Designing a minibinder against an archaeal split barrel domain

The surface covered by this binder was a stretch of β-sheet with exposed hydrophobic side chains, bordered by loops and charged residues. It belonged to a general stress protein FMN-binding split barrel domain-containing protein from unclassified Candidatus Bathyarchaeota.

Target sequence: MERWWTGVEEIEGLSSAFKQARLVFMTTFRDGEEISRPMTNFNEDPYKMMWFPTERKSRKVEDIKKNPKVLITFPSEKADEYYEISGKAAFEDAEVTARKWKWWFLYWHPAQRKRFWFPGGGSSPDRMIINVHPESARLVKKD

Starting binder, 82 residues: MIRIKLKVSKKEAKKLAKKIVKLFSIELKASKIDEDEDFDDDSDDVIFYAGAMARDKNGIYFLNITVKPADDDNVIVEIRLY

Predicted structure:
Amino acid sequence: MERWWTGVEEIEGLSSAFKQARLVFMTTFRDGEEISRPMTNFNEDPYKMMWFPTERKSRKVEDIKKNPKVLITFPSEKADEYYEISGKAAFEDAEVTARKWKWWFLYWHPAQRKRFWFPGGGSSPDRMIINVHPESARLVKKD
Amino acid sequence: MIRIKLKVSKKEAKKLAKKIVKLFSIELKASKIDEDEDFDDDSDDVIFYAGAMARDKNGIYFLNITVKPADDDNVIVEIRLY
């Protein structure tokens, strides 16, 4: 099967909407049902691999182990439209996970970090990263 | 899109966000929402994201809640409904 995302046509508005979506929704497939939850999004390019910090013991991690298909859904600027990216999920290796979690933690506003987090917060073995390789996307119009 | 900003105490921000998500889920019958939350709501950190997605015959609705610091005792809770 040809991978759409490698050199395929762009979808109007997708990149702009994706960059503006600080919160996206990841759908996993559990026993034949679609299950969705919010994910913090700091990815900039919906046509490249996306990554999302998560916890090892979360149910979405178990879902992905059984079925790597995922959907990433987020609103358009227009109230009657939304975008849906279809892709395959995989887990990042431990060394990259530790480094990227450090970056993710620094994503929070620096001025408040010292009041709510102290230096030397160690890496946790419960930390994981879900990598999503996008395969296709569509713009969906609501009724 | 509806956007509401509220200045609330740090102690109440997470509690408020959870109540809004629950109300949204009940009122829109969001039967496909995973109860597994990815936001760090177990930490002392008051900066987090919460949300819900609901589907009905007309499509998908999104609820986004962000919590940002405002001053020593308060945070800004921003609620967006798409």
């Amino acid at each position: 099967m040809e991978r759409w995302w490698t050199g395929v046509e762009e979808i109007e508005g997708l990149s702009s909407a994706f960059k503006q979506a600080r919160l996206v929704f990841m759908t996993t497939f559990r026993d034949g049902e679609e299950i969705s939850r919010p994910m913090t999004n700091f990815n900039e390019d919906p046509y490249k691999m996306m990554w999302f910090p998560t916890e090892r013991k979360s149910r979405k991690v178990e879902d992905i182990k059984k079925n790597p298909k995922v959907l990433i859904t987020f609103p358009s600027e227009k109230a009657d439209e939304y975008y849906e990216i279809s892709g395959k999920a995989a887990f990042e290796d431990a060394e990259v996970t530790a480094r990227k979690w450090k970056w993710w933690f620094l994503y929070w506003h620096p001025a408040q970090r010292k009041r709510f987090w102290f230096p030397g917060g160690g890496s946790s073995p419960d930390r994981m990263i879900i990598n999503v390789h996008p395969e296709s996307a569509r713009l969906v119009k609501k009724d | 899109m509806i956007r509401i900003k509220l200045k609330v105490s740090k102690k109440e921000a997470k509690k408020l966000a959870k109540k809004i998500v629950k109300l949204f889920s009940i009122e829109l019958k969001a039967s496909k929402i995973d109860e597994d939350e990815d936001f760090d709501d177990d930490s002392d950190d008051v900066i987090f994201y919460a949300g819900a997605m609901a589907r009905d015959k007309n499509g998908i609705y999104f609820l986004n809640i962000t919590v940002k610091p405002a001053d020593d005792d308060n945070v800004i809770v921003e609620i967006r409904l798409y």

At the start, the binder's strands lay against target L23, F25, T73, F74, P75 and Y82, while a binder loop reached target R30, S36 and R37. Each mutant was built on the incumbent, the best design so far, and compared with it. All structures and binding changes here came from computation, and none was observed in an experiment.

Mutant 1. The binder's Y became E at position 49, and I became N at position 60. Y49 had rested on target R22 and L23, while I60 lay against target Y82 and hydrogen-bonded to the backbone of target K142. The mutant was predicted to bind worse. It could not be placed reliably, perhaps because polar groups had replaced hydrophobic surface at both sites.

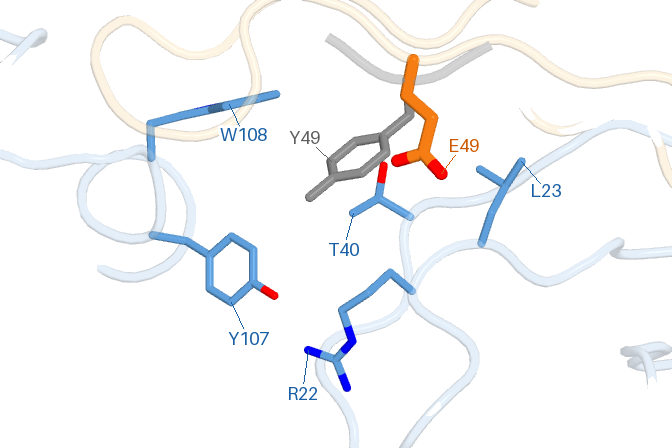
Y to E at position 49, overlaid on the earlier pose near target R22 and L23, with the old side chain gray, the new one orange and target residues blue. Each close-up shows one of several predicted models, with close polar atoms joined by dashes; a bond that most other predictions lack is treated as absent in the text.

Mutant 2. Next came D to I at position 41, which had no lasting partner, and I to V at position 60, beside target Y82. The pair was expected to enhance affinity and was kept. I41 reached target T40 and H109, V60 preserved the old contacts, and binder R55 gained links to target Y82 and E84. New hydrophobic contact at 41 probably helped, though the changes were not tested separately.

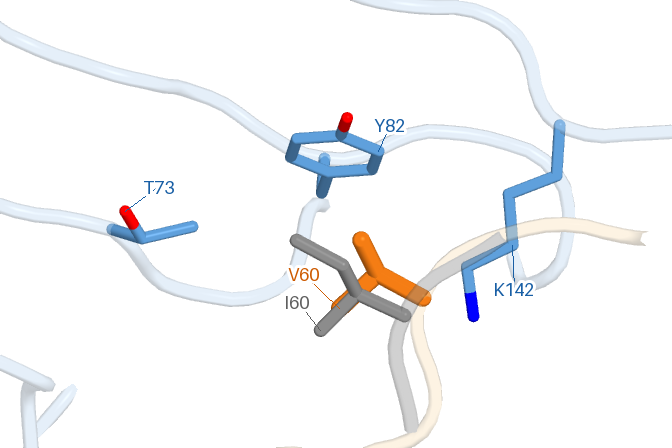
I to V at position 60, with target T73, Y82 and K142.

Mutant 3. This combined E to R at position 37, Y to A at position 49 and N to D at position 58. E37 had formed a salt bridge with target K60, Y49 had covered target R22, L23 and T40, and N58 had shared a backbone hydrogen bond with target D143. Predicted binding was far weaker, with no dependable pose. Placing arginine near target R37 and K60 may have caused repulsion, and alanine offered little packing.

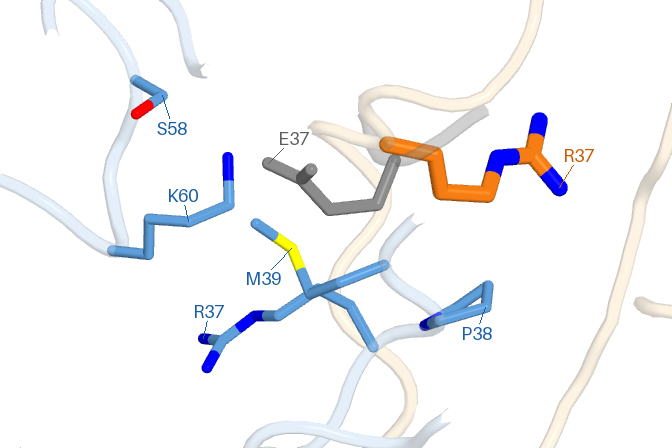
E to R at position 37, with target R37, P38 and K60.

Mutant 4. The changes were A to V at position 52, which grazed target F25, and F to W at position 62, which sat among target F25, T73, F74, P75 and Y82. They were predicted to destabilize the complex severely. No convincing arrangement emerged, suggesting that this patch lacked room for the added bulk.

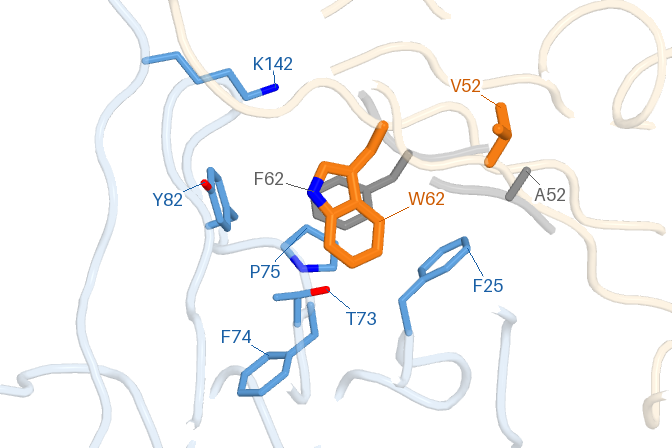
F to W at position 62 and A to V at position 52, with target F25, T73, P75 and Y82.

Mutant 5. S to N at position 43 accompanied Y to L at position 49. S43 had brushed target W108, and Y49 lay on target R22, L23 and T40. This mutant was predicted to bind more tightly and became the incumbent. N43 met target P110, L49 settled on target L23, and binder I41 shifted from target T40 to W108, although binder N58 lost its backbone bond. Compact hydrophobic packing plausibly suited this region.

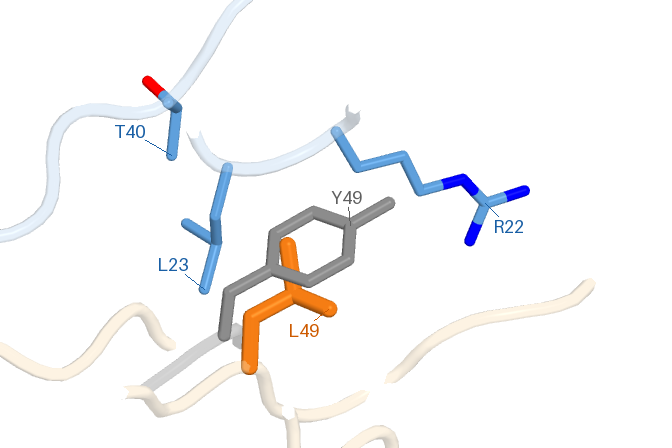
Y to L at position 49, with target R22, L23 and T40.

Mutant 6. Here the changes were D to W at position 34 and V to E at position 46. D34 had salt bridges to target R30, R37 and R59, while V46 only skimmed target R22. The result was computed to be highly unfavorable. The binder's placement became uncertain, possibly because a bulky neutral ring could not replace an acid among arginines.

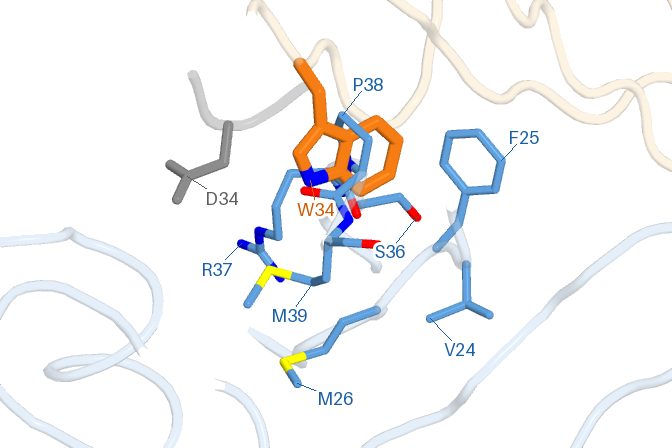
D to W at position 34, overlaid on the earlier pose near target S36, R37 and P38.

Mutant 7. K became N at position 32, and D became R at position 34. Both old residues had touched target I35 and made backbone bonds to target S36, with D34 also engaging the arginines. The pair was expected to reduce affinity sharply. No pose could be trusted, and positive charge facing a positive cluster was a likely cause.

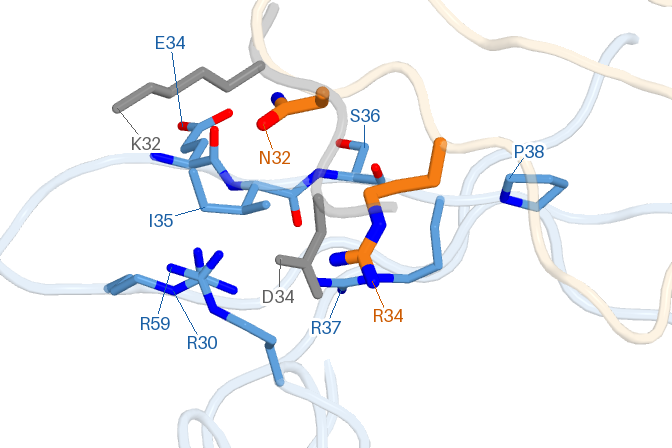
D to R at position 34 and K to N at position 32, overlaid on the earlier pose near target R30, R37 and R59.

Mutant 8. D to E at position 44, which had no stable contact, came with F to L at position 62, on the patch around target F25. These changes were predicted to stabilize the complex and were carried forward. E44 remained unengaged. L62 gave up target Y82 but kept the other partners, and binder M53 gained target S36. The smaller side chain may have let the sheets fit more closely.

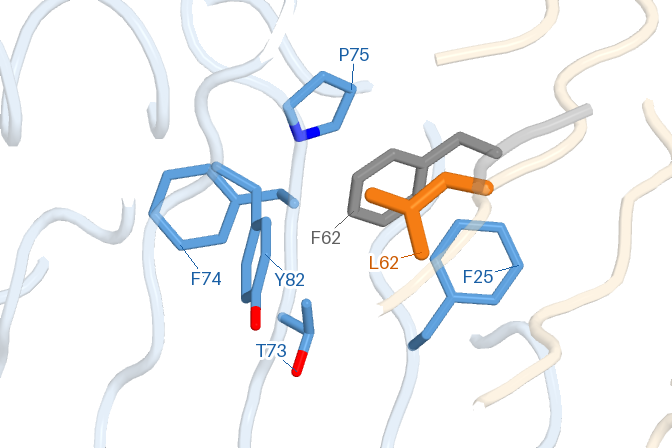
F to L at position 62, with target F25, T73, F74, P75 and Y82.

Mutant 9. The changes were D to N at position 42 and M to Q at position 53. D42 had touched target H109 and bonded backbone to backbone with target W108, while M53 lay across target F25, S36 and T73. The mutant was predicted to bind much worse and had no well-defined pose. Burying a polar amide against F25 may have been costly, as may losing the charge at 42.

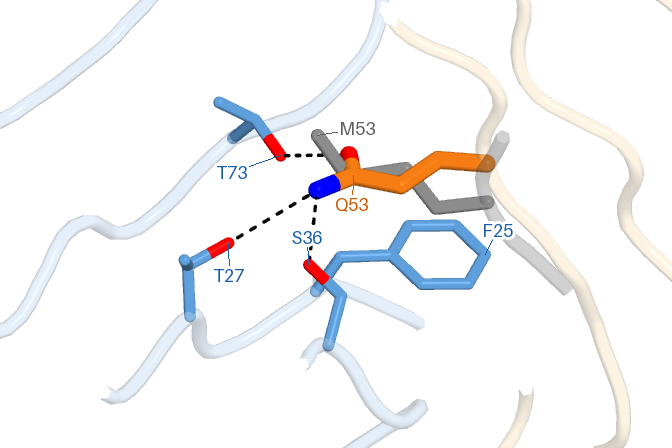
M to Q at position 53, with target F25, S36 and T73.

Mutant 10. The only change was K to E at position 68, a strand residue with no regular target partner. It was computed to be strongly unfavorable. E68 found no partner either. Elsewhere, binder F39 lost target L23 and P38, while binder D36 gained a salt bridge to target R59. These shifts did not clearly explain so large an effect.

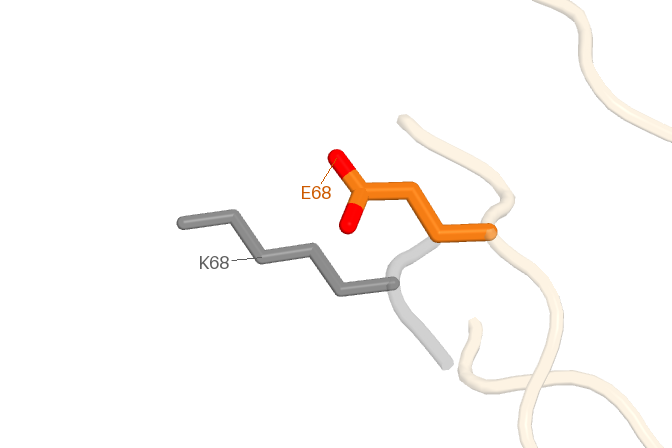
K to E at position 68, with no target residue close enough to be drawn.

Mutant 11. This paired D to T at position 34 with R to M at position 55. D34 had a salt bridge to target R37, and R55 had salt bridges to target E34 and E84. The mutant was predicted to bind far more weakly. Its position on the target was unresolved, consistent with losing charge pairing at both sites.

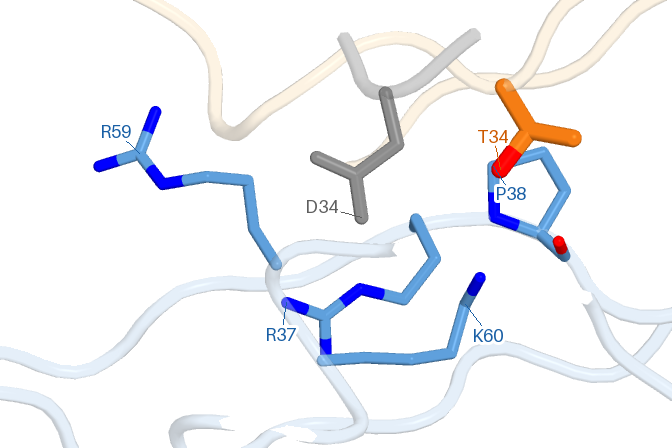
D to T at position 34, overlaid on the earlier pose near target R37, R59 and K60.

Mutant 12. Y became N at position 61, which just reached target K142, and L returned to F at position 62, beside target F25 and P75. The combination was expected to reduce affinity. F62 regained target Y82, but binder M53 lost target S36. This mirrored mutant 8 and suggested that leucine fitted better, although N61 could have contributed.

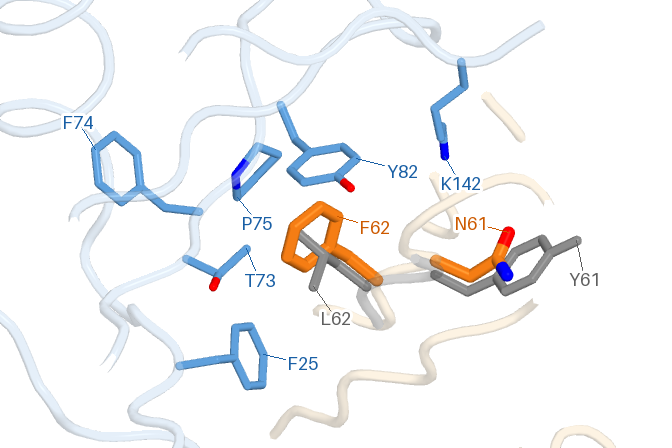
L to F at position 62 and Y to N at position 61, with target F25, P75, Y82 and K142.

Mutant 13. D to K at position 42 was tested alone, where the aspartate had held target W108 and H109. It was predicted to destabilize the complex greatly. K42 made a backbone hydrogen bond to H109 but lost the bond to W108 and the packing on H109. A short acidic side chain apparently suited this loop better than a long basic one.

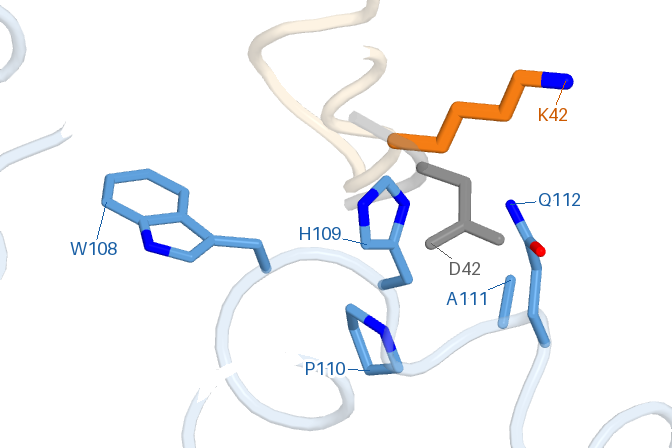
D to K at position 42, with target W108, H109 and Q112.

Mutant 14. The changes were S to K at position 31, N to I at position 64 and T to E at position 66. S31 had lightly touched target E34, I35 and S36, and the others had no persistent contacts in the incumbent. The mutant was predicted to bind better and took over. I64 covered target F25 and P75, E66 formed a salt bridge with target R22, and K31 grazed target E33. Hydrophobic coverage and charge pairing probably helped, though their shares were unknown.

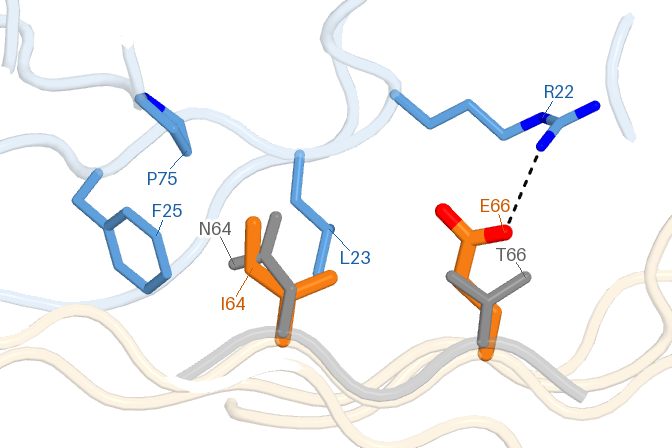
N to I at position 64 and T to E at position 66, with target R22, L23, F25 and P75.

Mutant 15. K to E at position 32 joined Y to I at position 61. The old residues had only marginal contact with target I35 and K142, respectively. Predicted affinity was essentially unchanged, so the incumbent stayed. E32 rested more fully on I35, and I61 still only brushed K142, suggesting that both positions were peripheral.

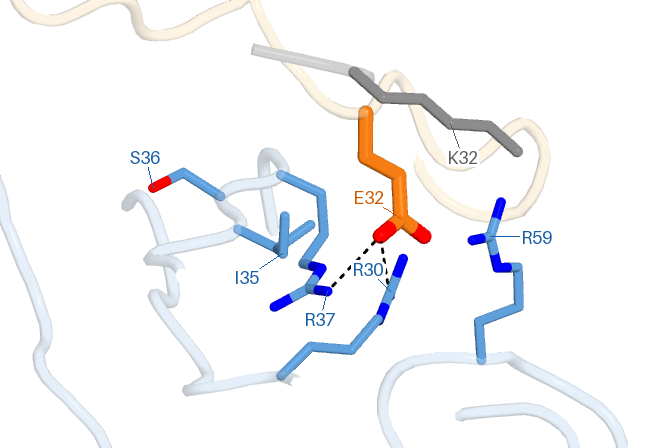
K to E at position 32, with target R30, I35 and R37.

Mutant 16. L became I at position 62, against target F25, T73, F74 and P75, and E became A at position 66, which had paired with target R22. The changes were expected to reduce affinity substantially. No reliable complex was modelled. The lost salt bridge, a poorer fit from isoleucine's branching near the backbone, or both could have been responsible.

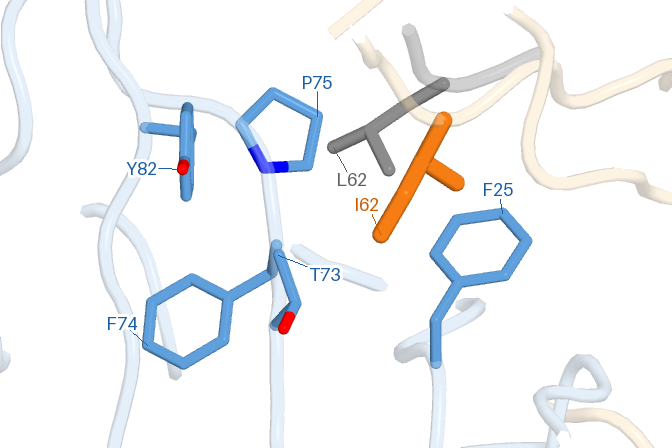
L to I at position 62, overlaid on the earlier pose near target F25, T73 and P75.

Mutant 17. The changes were D to S at position 40, which had a backbone hydrogen bond to target H109, and A to L at position 50, at the fringe of target L23. They were computed to be unfavorable. S40 lost that bond, L50 added no real packing, and binder F39 came away from L23. The segment around 40 may have loosened.

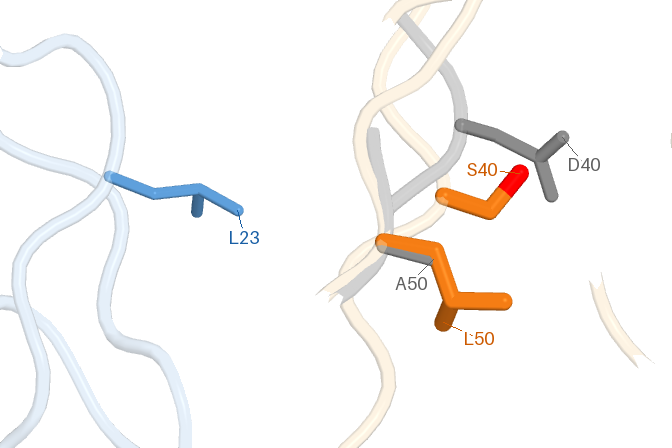
D to S at position 40 and A to L at position 50, with target L23.

Mutant 18. L went back to Y at position 49, where leucine had touched target R22, L23 and W108. This single change was predicted to make the binder bind more weakly. Y49 kept R22 and L23 but lost W108, and binder F39 lost target L23, P38 and M39, despite small gains elsewhere. The larger ring may have displaced F39.

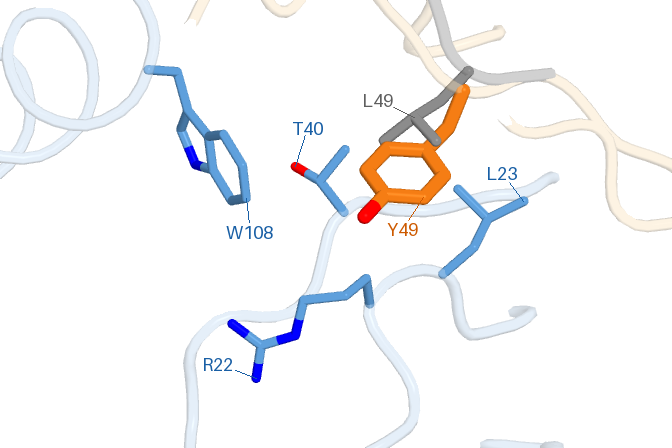
L to Y at position 49, with target R22, L23, T40 and W108.

Mutant 19. E became D at position 37, which lay against target P38. The change was predicted to stabilize the complex and was kept. D37 stayed on P38, while binder D42 gained a hydrogen bond to target H109 and binder F39 lost target M39. The shorter acid may have adjusted the loop, but the contacts gave no clear explanation.

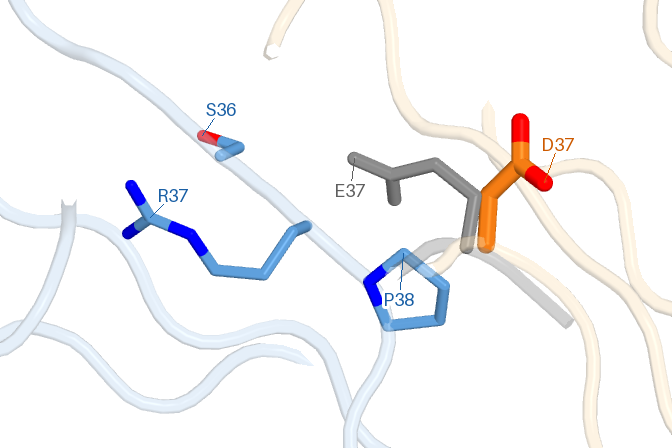
E to D at position 37, with target S36, R37 and P38.

Mutant 19 was the best design overall, carrying the changes from mutants 2, 5, 8 and 14 as well as its own. It was predicted to bind far better than the starting binder, with a confidently modelled interface.

Final sequence: MIRIKLKVSKKEAKKLAKKIVKLFSIELKAKKIDEDDDFDIDNEDVIFLAGAMARDKNGVYLLIIEVKPADDDNVIVEIRLY

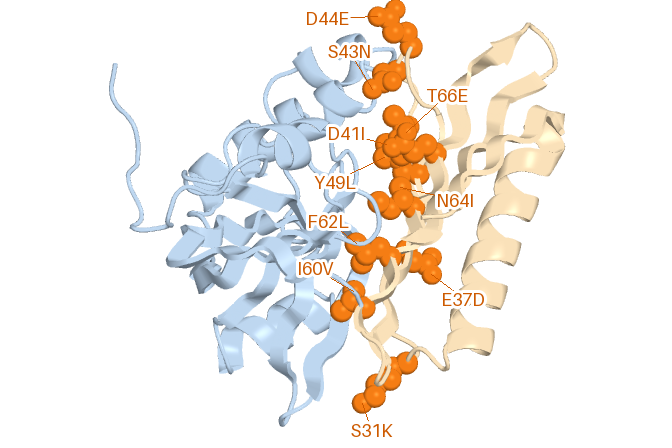
The whole final complex, with the target pale blue, the binder pale orange and side chains that differ from the start as orange spheres.

For this target, the predictions favored a hydrophobic center of moderately sized side chains. Binder M53, L62 and I64 covered the patch around target F25, with V60 on target Y82 and both F39 and L49 on target L23. Leucine was preferred to tyrosine at 49 in a direct comparison. The preference for leucine at 62 rested on mutants with paired changes.

Around that center, the predictions favored complementary charges: binder E66 facing target R22, R55 facing target E34, K31 facing target E33, and an acidic loop facing target R30, R37 and K60. Binder E35 made those last salt bridges in the final model, although every mutant that replaced D34 had fared badly. Binder D40, I41, D42 and N43 held the target loop from W108 to Q112, where aspartate at 42 was strongly preferred to lysine.

The predictions argued against positive charge at 34, 37 or 42, and against polar side chains or extra bulk in the center, though much of that evidence came from combined changes. They also favored keeping K68 over glutamate, even though it had no attractive contact with the target.